# Substitutions in a minibinder against a VOC family protein

The target was a VOC family protein from Bacillaceae.

Target sequence: MKQFQLLNWVVEVDVEKTREFYRNEMEQCDCLYCENYRIACKSIDSSINDVFTSLGIQPAMPSHLSEFGDTEGLHLYIGHYHIVGHLIEGRYCTDSETDEMNVATIGNFTIWLEKELTFVHDELPRPVLQLAFEVGLPWVLSEKPED

Starting binder sequence: SRHLRHMVARLKAQAAYLYGFLKRILRTEQRATGNPDHLRTYNEWEAELDARHADYLRRVNDPGADDEERIAISQEFLKWMRQLHKEVKALAAQ

The predicted pose of the binder on its target:
Amino acid sequence: MKQFQLLNWVVEVDVEKTREFYRNEMEQCDCLYCENYRIACKSIDSSINDVFTSLGIQPAMPSHLSEFGDTEGLHLYIGHYHIVGHLIEGRYCTDSETDEMNVATIGNFTIWLEKELTFVHDELPRPVLQLAFEVGLPWVLSEKPED
Amino acid sequence: SRHLRHMVARLKAQAAYLYGFLKRILRTEQRATGNPDHLRTYNEWEAELDARHADYLRRVNDPGADDEERIAISQEFLKWMRQLHKEVKALAAQ
Repeated sequence: MKQFQLLNWVVEVDVEKTREFYRNEMEQCDCLYCENYRIACKSIDSSINDVFTSLGIQPAMPSHLSEFGDTEGLHLYIGHYHIVGHLIEGRYCTDSETDEMNVATIGNFTIWLEKELTFVHDELPRPVLQLAFEVGLPWVLSEKPED
Repeated sequence: SRHLRHMVARLKAQAAYLYGFLKRILRTEQRATGNPDHLRTYNEWEAELDARHADYLRRVNDPGADDEERIAISQEFLKWMRQLHKEVKALAAQ
């Protein structure tokens, strides 16, 4: 494992195991919102793309992804990725139990770490770090979602 | 069934993420606004959001509910939060 300073966090990450996991073909959601995310991810800012790839993440393959509507052509996406690793220093983001939020912005992404894991793929090696995000992305498909 | 349990898990994650996002934008607008009427409205919306979130958690985690009920409870709360999101954006744009 290798130690990284990720903004306000120090994490220990097995980048090779993380990359190996993302190299495998994984079932992806076929809905138009998820397809749009995968295509729009090809044009995300290099600052956040470099963070994802240095951690071993493939940005097009979130473990969980939801779309919450658009404003002025930008669709709100919230979801998370999984990494083989754990937190050394810094704080997990909690819900509204406190006024403290440990979030950070890179490019147009807001990211944070979550303690409670959901949708962890069975084949992902332990330990698991959950990196959550929110982002506004344009609609880039020719086919528009129903509505 | 296993299908319904997966749907419940997906909807619960969606509800948690949208709730957290709304809390963050409401707090951002509360700090940014110089309009006391807007501030009062943001405060009222935050209080209602928190009350509805607590009610949601109680209902969706009730061991007496089945998965179809949990789906309906989650969809109801998500629908309300999506409407609140639209209203927050509209007020912030004024």

All structures and binding effects described here were predicted by computation, and none was measured.

## Step 1: A9I

With A9I introduced, the predicted affinity of the binder held about steady. Ala9, in the binder's first helix, lay against target Phe119, and the larger isoleucine touched the same ring without finding another partner. The starting design remained the parent sequence, the best design so far and the basis for the next step.

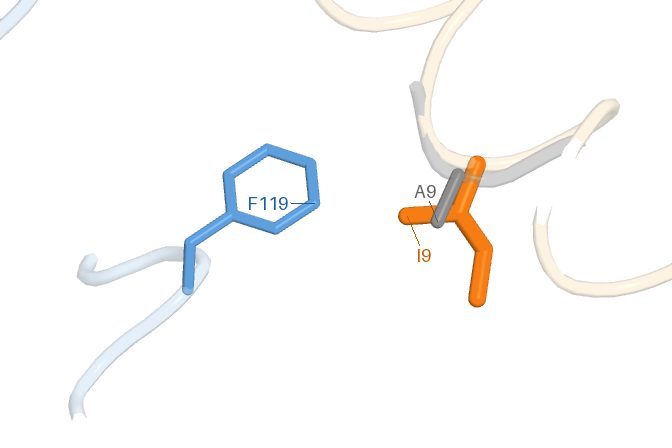
A9I beside target Phe119, with the old side chain in gray, the new one in orange and the target in blue. These views use one predicted model apiece and draw its polar contacts as dashes; some don't hold up in repeat predictions, and the text doesn't count them.

## Step 2: F21N and R24W

The F21N and R24W variant showed a large loss of predicted affinity. In helix 1, Phe21 had rested on target Leu76, Ile78 and Glu134, while Arg24 formed a salt bridge with that glutamate. The variant could not be placed reliably on the target. Losing either the hydrophobic ring or the positive charge could have been responsible.

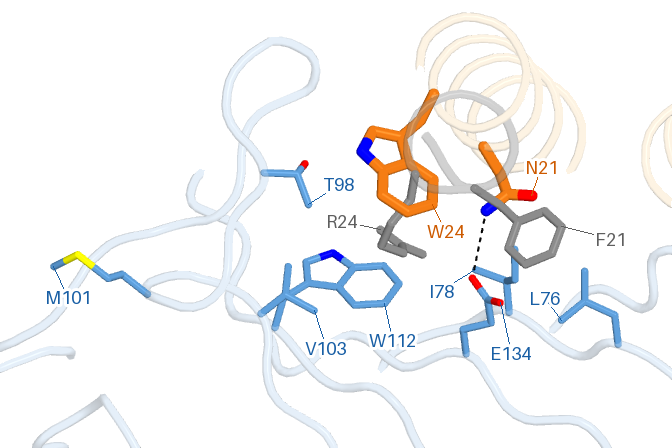
F21N and R24W, with target residues including Leu76, Ile78 and Glu134.

## Step 3: L18W and R24Y

Against the target, the L18W and R24Y variant was predicted to perform far worse than the parent sequence. Leu18 in helix 1 had contacted target Phe68, and no dependable bound structure emerged for the variant. Tryptophan may have crowded that site, and tyrosine lacked arginine's charge for target Glu134, but these effects were not separated.

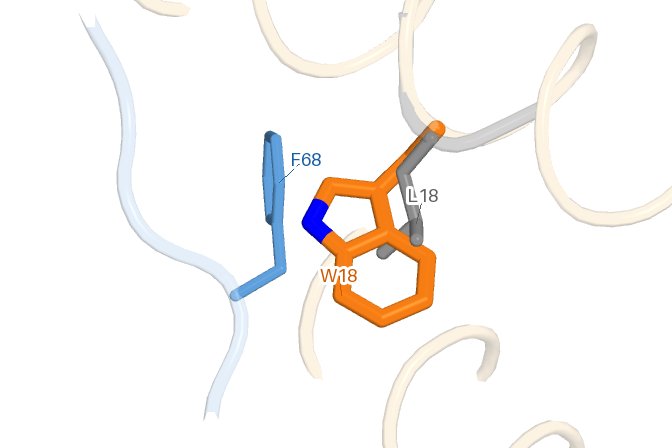
L18W near target Phe68, with the variant overlaid on the earlier design's pose.

## Step 4: L18M

Next to the parent sequence, the L18M variant was predicted to bind far worse. Methionine is hydrophobic and close to leucine in size, yet this substitution alone left the binding arrangement uncertain. The fit against target Phe68 may have depended on leucine's branched shape, which a more flexible chain would not reproduce.

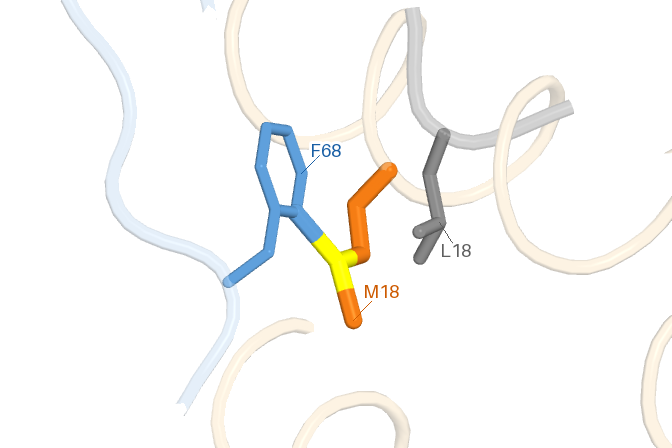
L18M beside target Phe68.

## Step 5: Q14L and K23L

With Q14L and K23L in place, the binder fell far below the parent sequence in predicted affinity. In helix 1, Gln14 had lain against target Ser66 and Phe68, whereas Lys23 had no lasting partner. Removing a polar amide beside the serine may have been costly, but the variant gave no trustworthy complex, and neither substitution was tested alone.

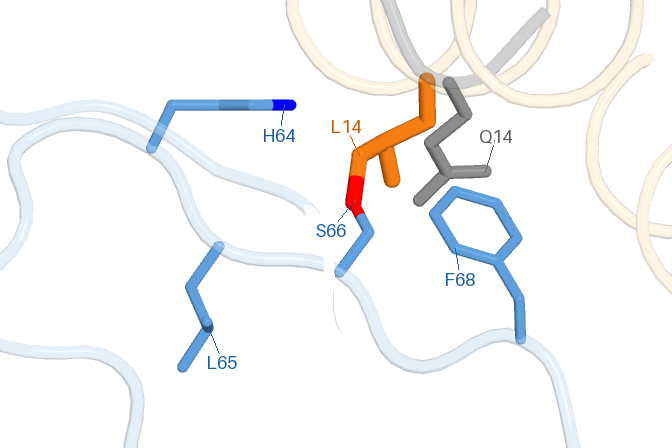
Q14L with target His64, Leu65, Ser66 and Phe68.

## Step 6: A9F

With A9F introduced, predicted affinity fell sharply. The new ring still touched target Phe119, but binder Ala13 lost contact with target His64, and binder Tyr17 with target Ala132. Since isoleucine had been tolerated here, the bulkier phenylalanine probably shifted the helix enough to disturb contacts farther along it.

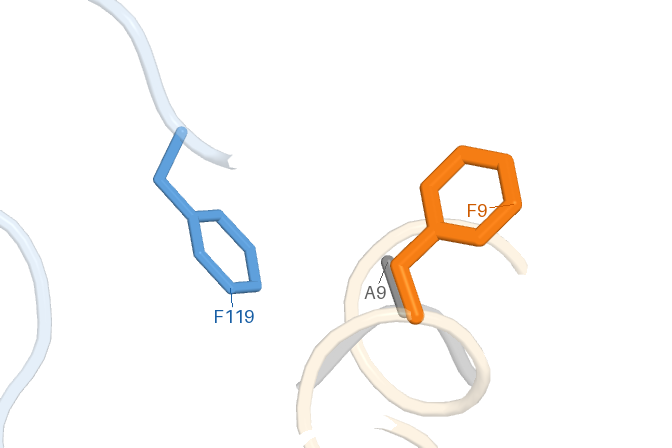
A9F beside target Phe119.

## Step 7: K23G and K89M

Combining K23G and K89M brought a large predicted loss of affinity. In helix 3, Met89 still touched target Thr71 but lacked the hydrogen bond made by lysine, and binder Tyr17 lost contact with target Ala132. Binder position 23 had no regular partner before or after, although glycine tends to destabilize helices. Either substitution could therefore have contributed.

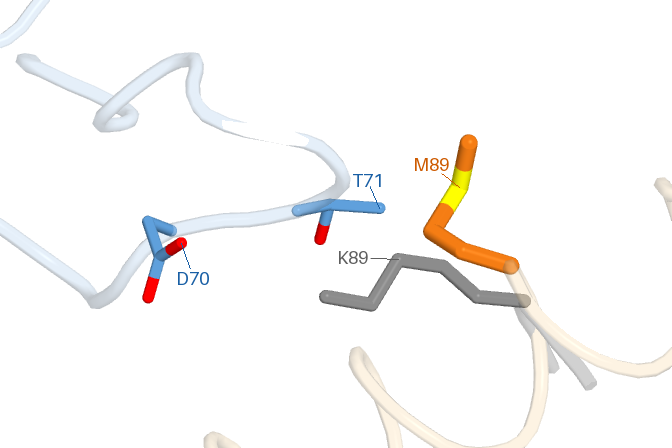
K89M with target Asp70 and Thr71.

## Step 8: K23Y and R24W

The K23Y and R24W variant performed far worse than the parent sequence in the predictions. Its position on the target was unresolved. Aromatic rings replaced positive charges on helix 1, including the one paired with target Glu134. As in steps 2 and 3, the loss of Arg24 was a plausible cause, confounded by a second substitution.

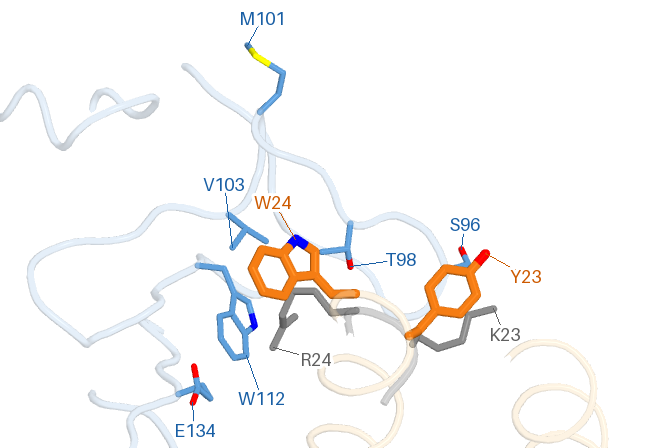
R24W and K23Y, with target residues including Val103, Trp112 and Glu134.

## Step 9: F21Y and I25R

Compared with the parent sequence, the F21Y and I25R variant was predicted to bind better. Tyr21 kept phenylalanine's contacts with target Leu76, Ile78 and Glu134, while position 25, a turn farther along helix 1, had no consistent partner in either form. Elsewhere, binder His6 gained a contact with target Phe119. The contacts at the substituted positions did not explain the gain. This variant became the parent sequence.

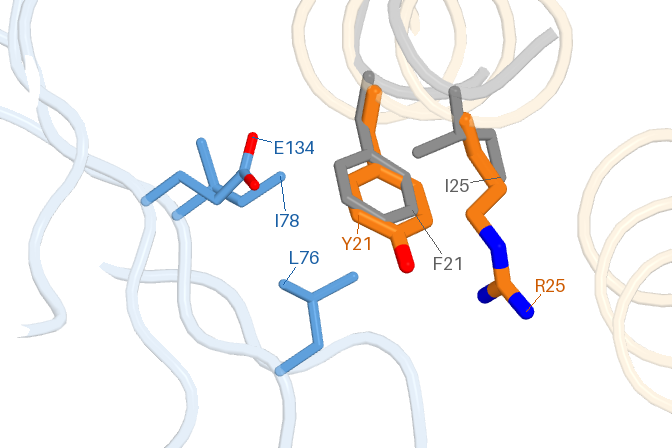
F21Y and I25R with target Leu76, Ile78 and Glu134.

## Step 10: R10V

With R10V in place, the binder outperformed the parent sequence in predicted affinity. Arg10 in helix 1 had touched target His64 and hydrogen-bonded to the backbone of target Leu65. Valine instead settled against target Phe119. A compact hydrophobic group beside that ring was apparently worth more than a hydrogen bond from a long, flexible side chain. R10V was carried forward.

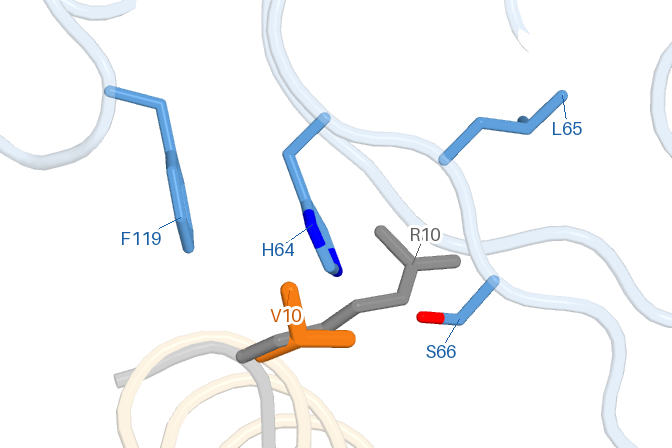
R10V with target His64, Leu65, Ser66 and Phe119.

## Step 11: Y17R and Y21F

With Y17R and Y21F introduced, predicted affinity fell. Tyr17 in helix 1 had nestled among target His64, Phe68, Ile78, Gly79, Trp112, Glu114 and Ala132, with hydrogen bonds to His80 and Glu114. Arginine kept a bond to His80 and formed salt bridges with target Asp95 and Glu114, but gave up much of that packing. Binder Gln14 also lost a hydrogen bond to target Ser66, while binder Arg24 gained contact with target Thr98.

Because Phe21 retained the contacts of Tyr21, the likelier explanation was that new charge pairs could not make up for the ring at position 17.

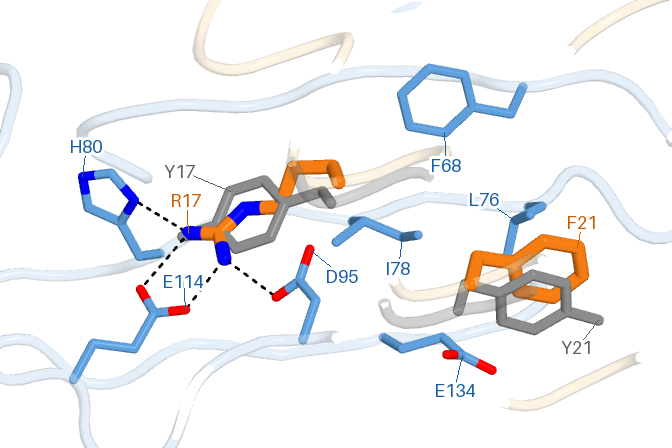
Y17R and Y21F, with target residues including Ile78, His80, Asp95 and Glu114.

## Step 12: L78I and R82K

The L78I and R82K variant showed a loss of predicted affinity. Binder Leu78 and Arg82, both in helix 3, had only grazed target Phe68. Lysine preserved that marginal contact and isoleucine did not. Such small differences did not readily account for the outcome.

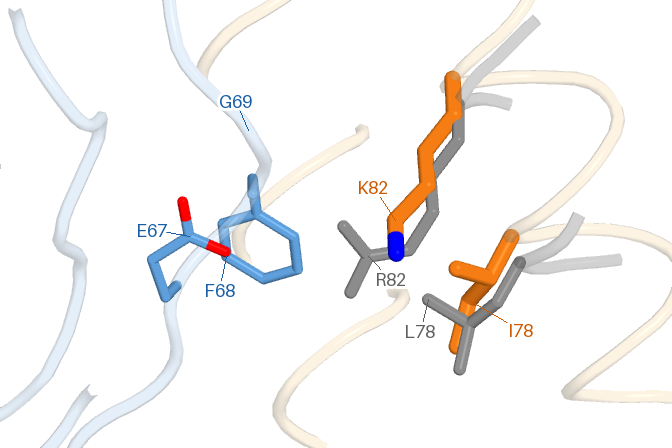
R82K and L78I with target Glu67, Phe68 and Gly69.

## Step 13: A9R and Y17F

Against the target, the A9R and Y17F variant was predicted to perform far worse than the parent sequence. No convincing bound arrangement was found. Phenylalanine lacked the hydroxyl with which Tyr17 could bond to target His80 and Glu114, while arginine brought bulk and charge to the position facing target Phe119. Either could have disrupted the interface.

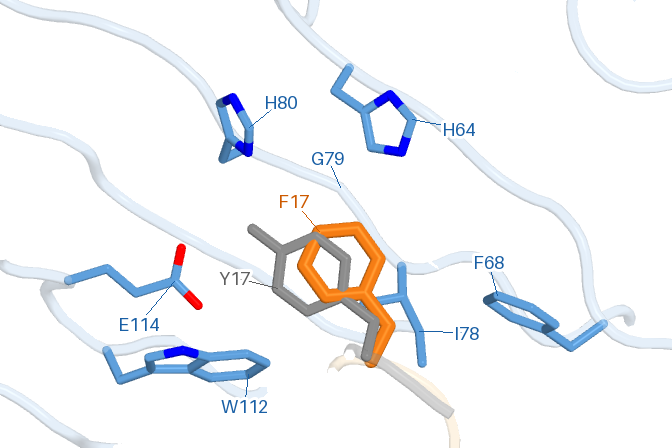
Y17F, with target residues including His64, His80, Trp112 and Glu114.

## Step 14: Y21F

Next to the parent sequence, the Y21F variant was predicted to bind about equally well. Both rings lay against target Leu76, Ile78 and Glu134, and binder Arg27 gained a hydrogen bond to target Thr98. The hydroxyl at position 21 thus seemed dispensable. This pointed to Y17R as the source of the loss in step 11 and, less directly, to I25R for the gain in step 9. The parent sequence kept Tyr21.

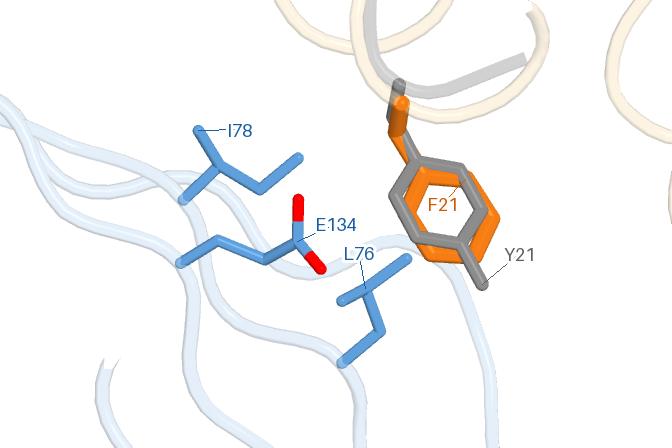
Y21F with target Leu76, Ile78 and Glu134.

## Step 15: A13L and K89A

With A13L and K89A in place, the binder surpassed the parent sequence in predicted affinity. Leu13 in helix 1 met target His64 and Phe119, as alanine had, but offered more hydrophobic surface. In helix 3, Ala89 gave up lysine's hydrogen bonds to target Thr71 and the Asp70 backbone, and rested against Thr71 and Glu72.

Elsewhere, binder Arg25 formed a salt bridge with target Glu72, and binder Arg82 and His85 gained hydrogen bonds to the target's Phe68 backbone and Thr71, respectively. Binder Tyr17 lost contact with Phe68. Leucine may have filled space better, or alanine may have let helix 3 settle closer. Both substitutions were carried forward.

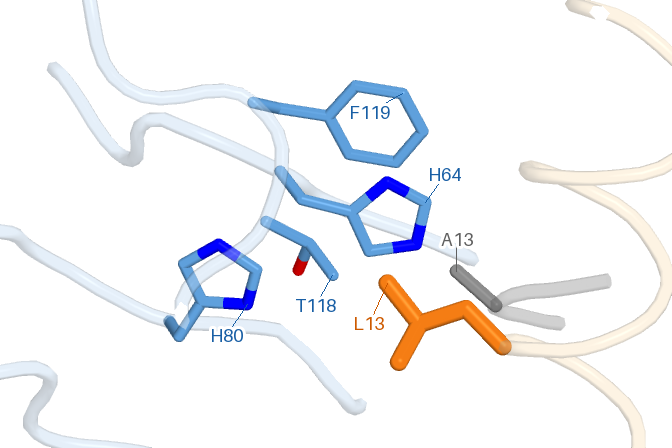
A13L with target His64, His80, Thr118 and Phe119.

## Step 16: L18W and R24K

With L18W and R24K introduced, predicted affinity dropped steeply, and the complex could not be modelled with confidence. Binder Arg24 had lain against target Val103 and Trp112 while pairing with Glu134. Lysine preserved the charge but lacked arginine's flat guanidinium group. Given the sensitivity of binder Leu18 in step 4, however, tryptophan alone might have caused the loss.

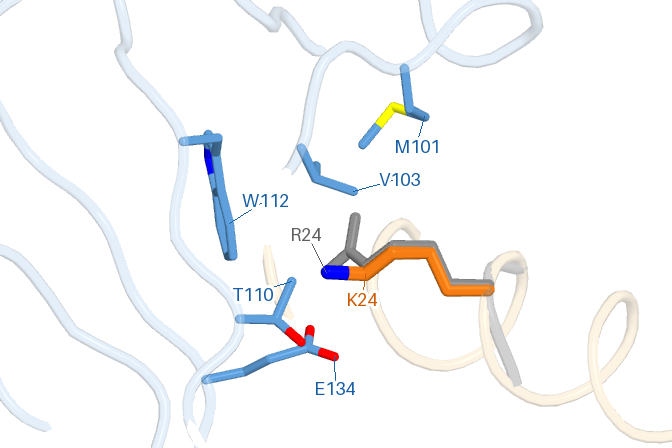
R24K near target Val103, Trp112 and Glu134, with the variant overlaid on the earlier design's pose.

## Step 17: R82V

The R82V variant came out roughly level with the parent sequence in predicted affinity. Arg82 in helix 3 had rested on target Phe68 and hydrogen-bonded to the backbone of Glu67 and Phe68, whereas valine only brushed Phe68. Those bonds apparently added little net benefit, perhaps because water competed for them. The parent sequence kept Arg82.

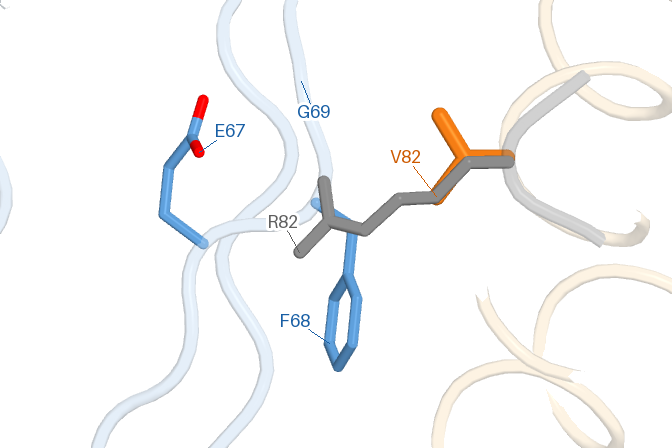
R82V with target Glu67, Phe68 and Gly69.

## The final design

The best design overall came from step 15. It carried R10V, A13L, F21Y, I25R and K89A, had a confidently modelled interface, and was predicted to bind far better than the starting design.

Final binder sequence: SRHLRHMVAVLKLQAAYLYGYLKRRLRTEQRATGNPDHLRTYNEWEAELDARHADYLRRVNDPGADDEERIAISQEFLKWMRQLHKEVAALAAQ

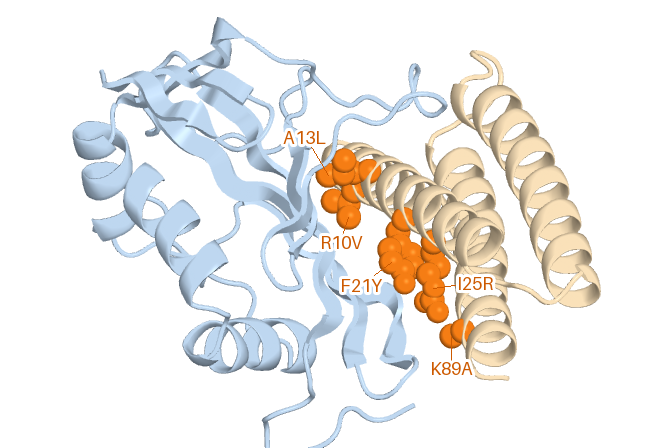
The whole final complex, with the target in pale blue, the binder in pale orange and the side chains that differ from the start as orange spheres.

## What this target wants from a binder

The predictions favored an interface carried mainly by helix 1 lying across the target's strands. At its center, they favored Tyr17 for ring packing and hydrogen bonds to target His80 and Glu114, Leu18 against target Phe68, and either tyrosine or phenylalanine at position 21 over target Leu76 and Ile78. Around target Phe119, they favored aliphatic side chains: alanine or isoleucine at 9, valine at 10 and leucine at 13, the last tested only together with K89A.

The favored design also paired binder Gln14 with target Ser66, and binder Arg24 and Arg25 with target Glu134 and Glu72, respectively. On helix 3, His85 and a small Ala89 met target Thr71, while position 82 accepted arginine or valine.

The clearest substitutions to avoid, on these predictions, were A9F and L18M. Variants that replaced binder Gln14, Tyr17, Lys23, Arg24 or Leu78, or removed the ring at position 21, also lost predicted affinity, although each carried a second substitution that may have shared the responsibility.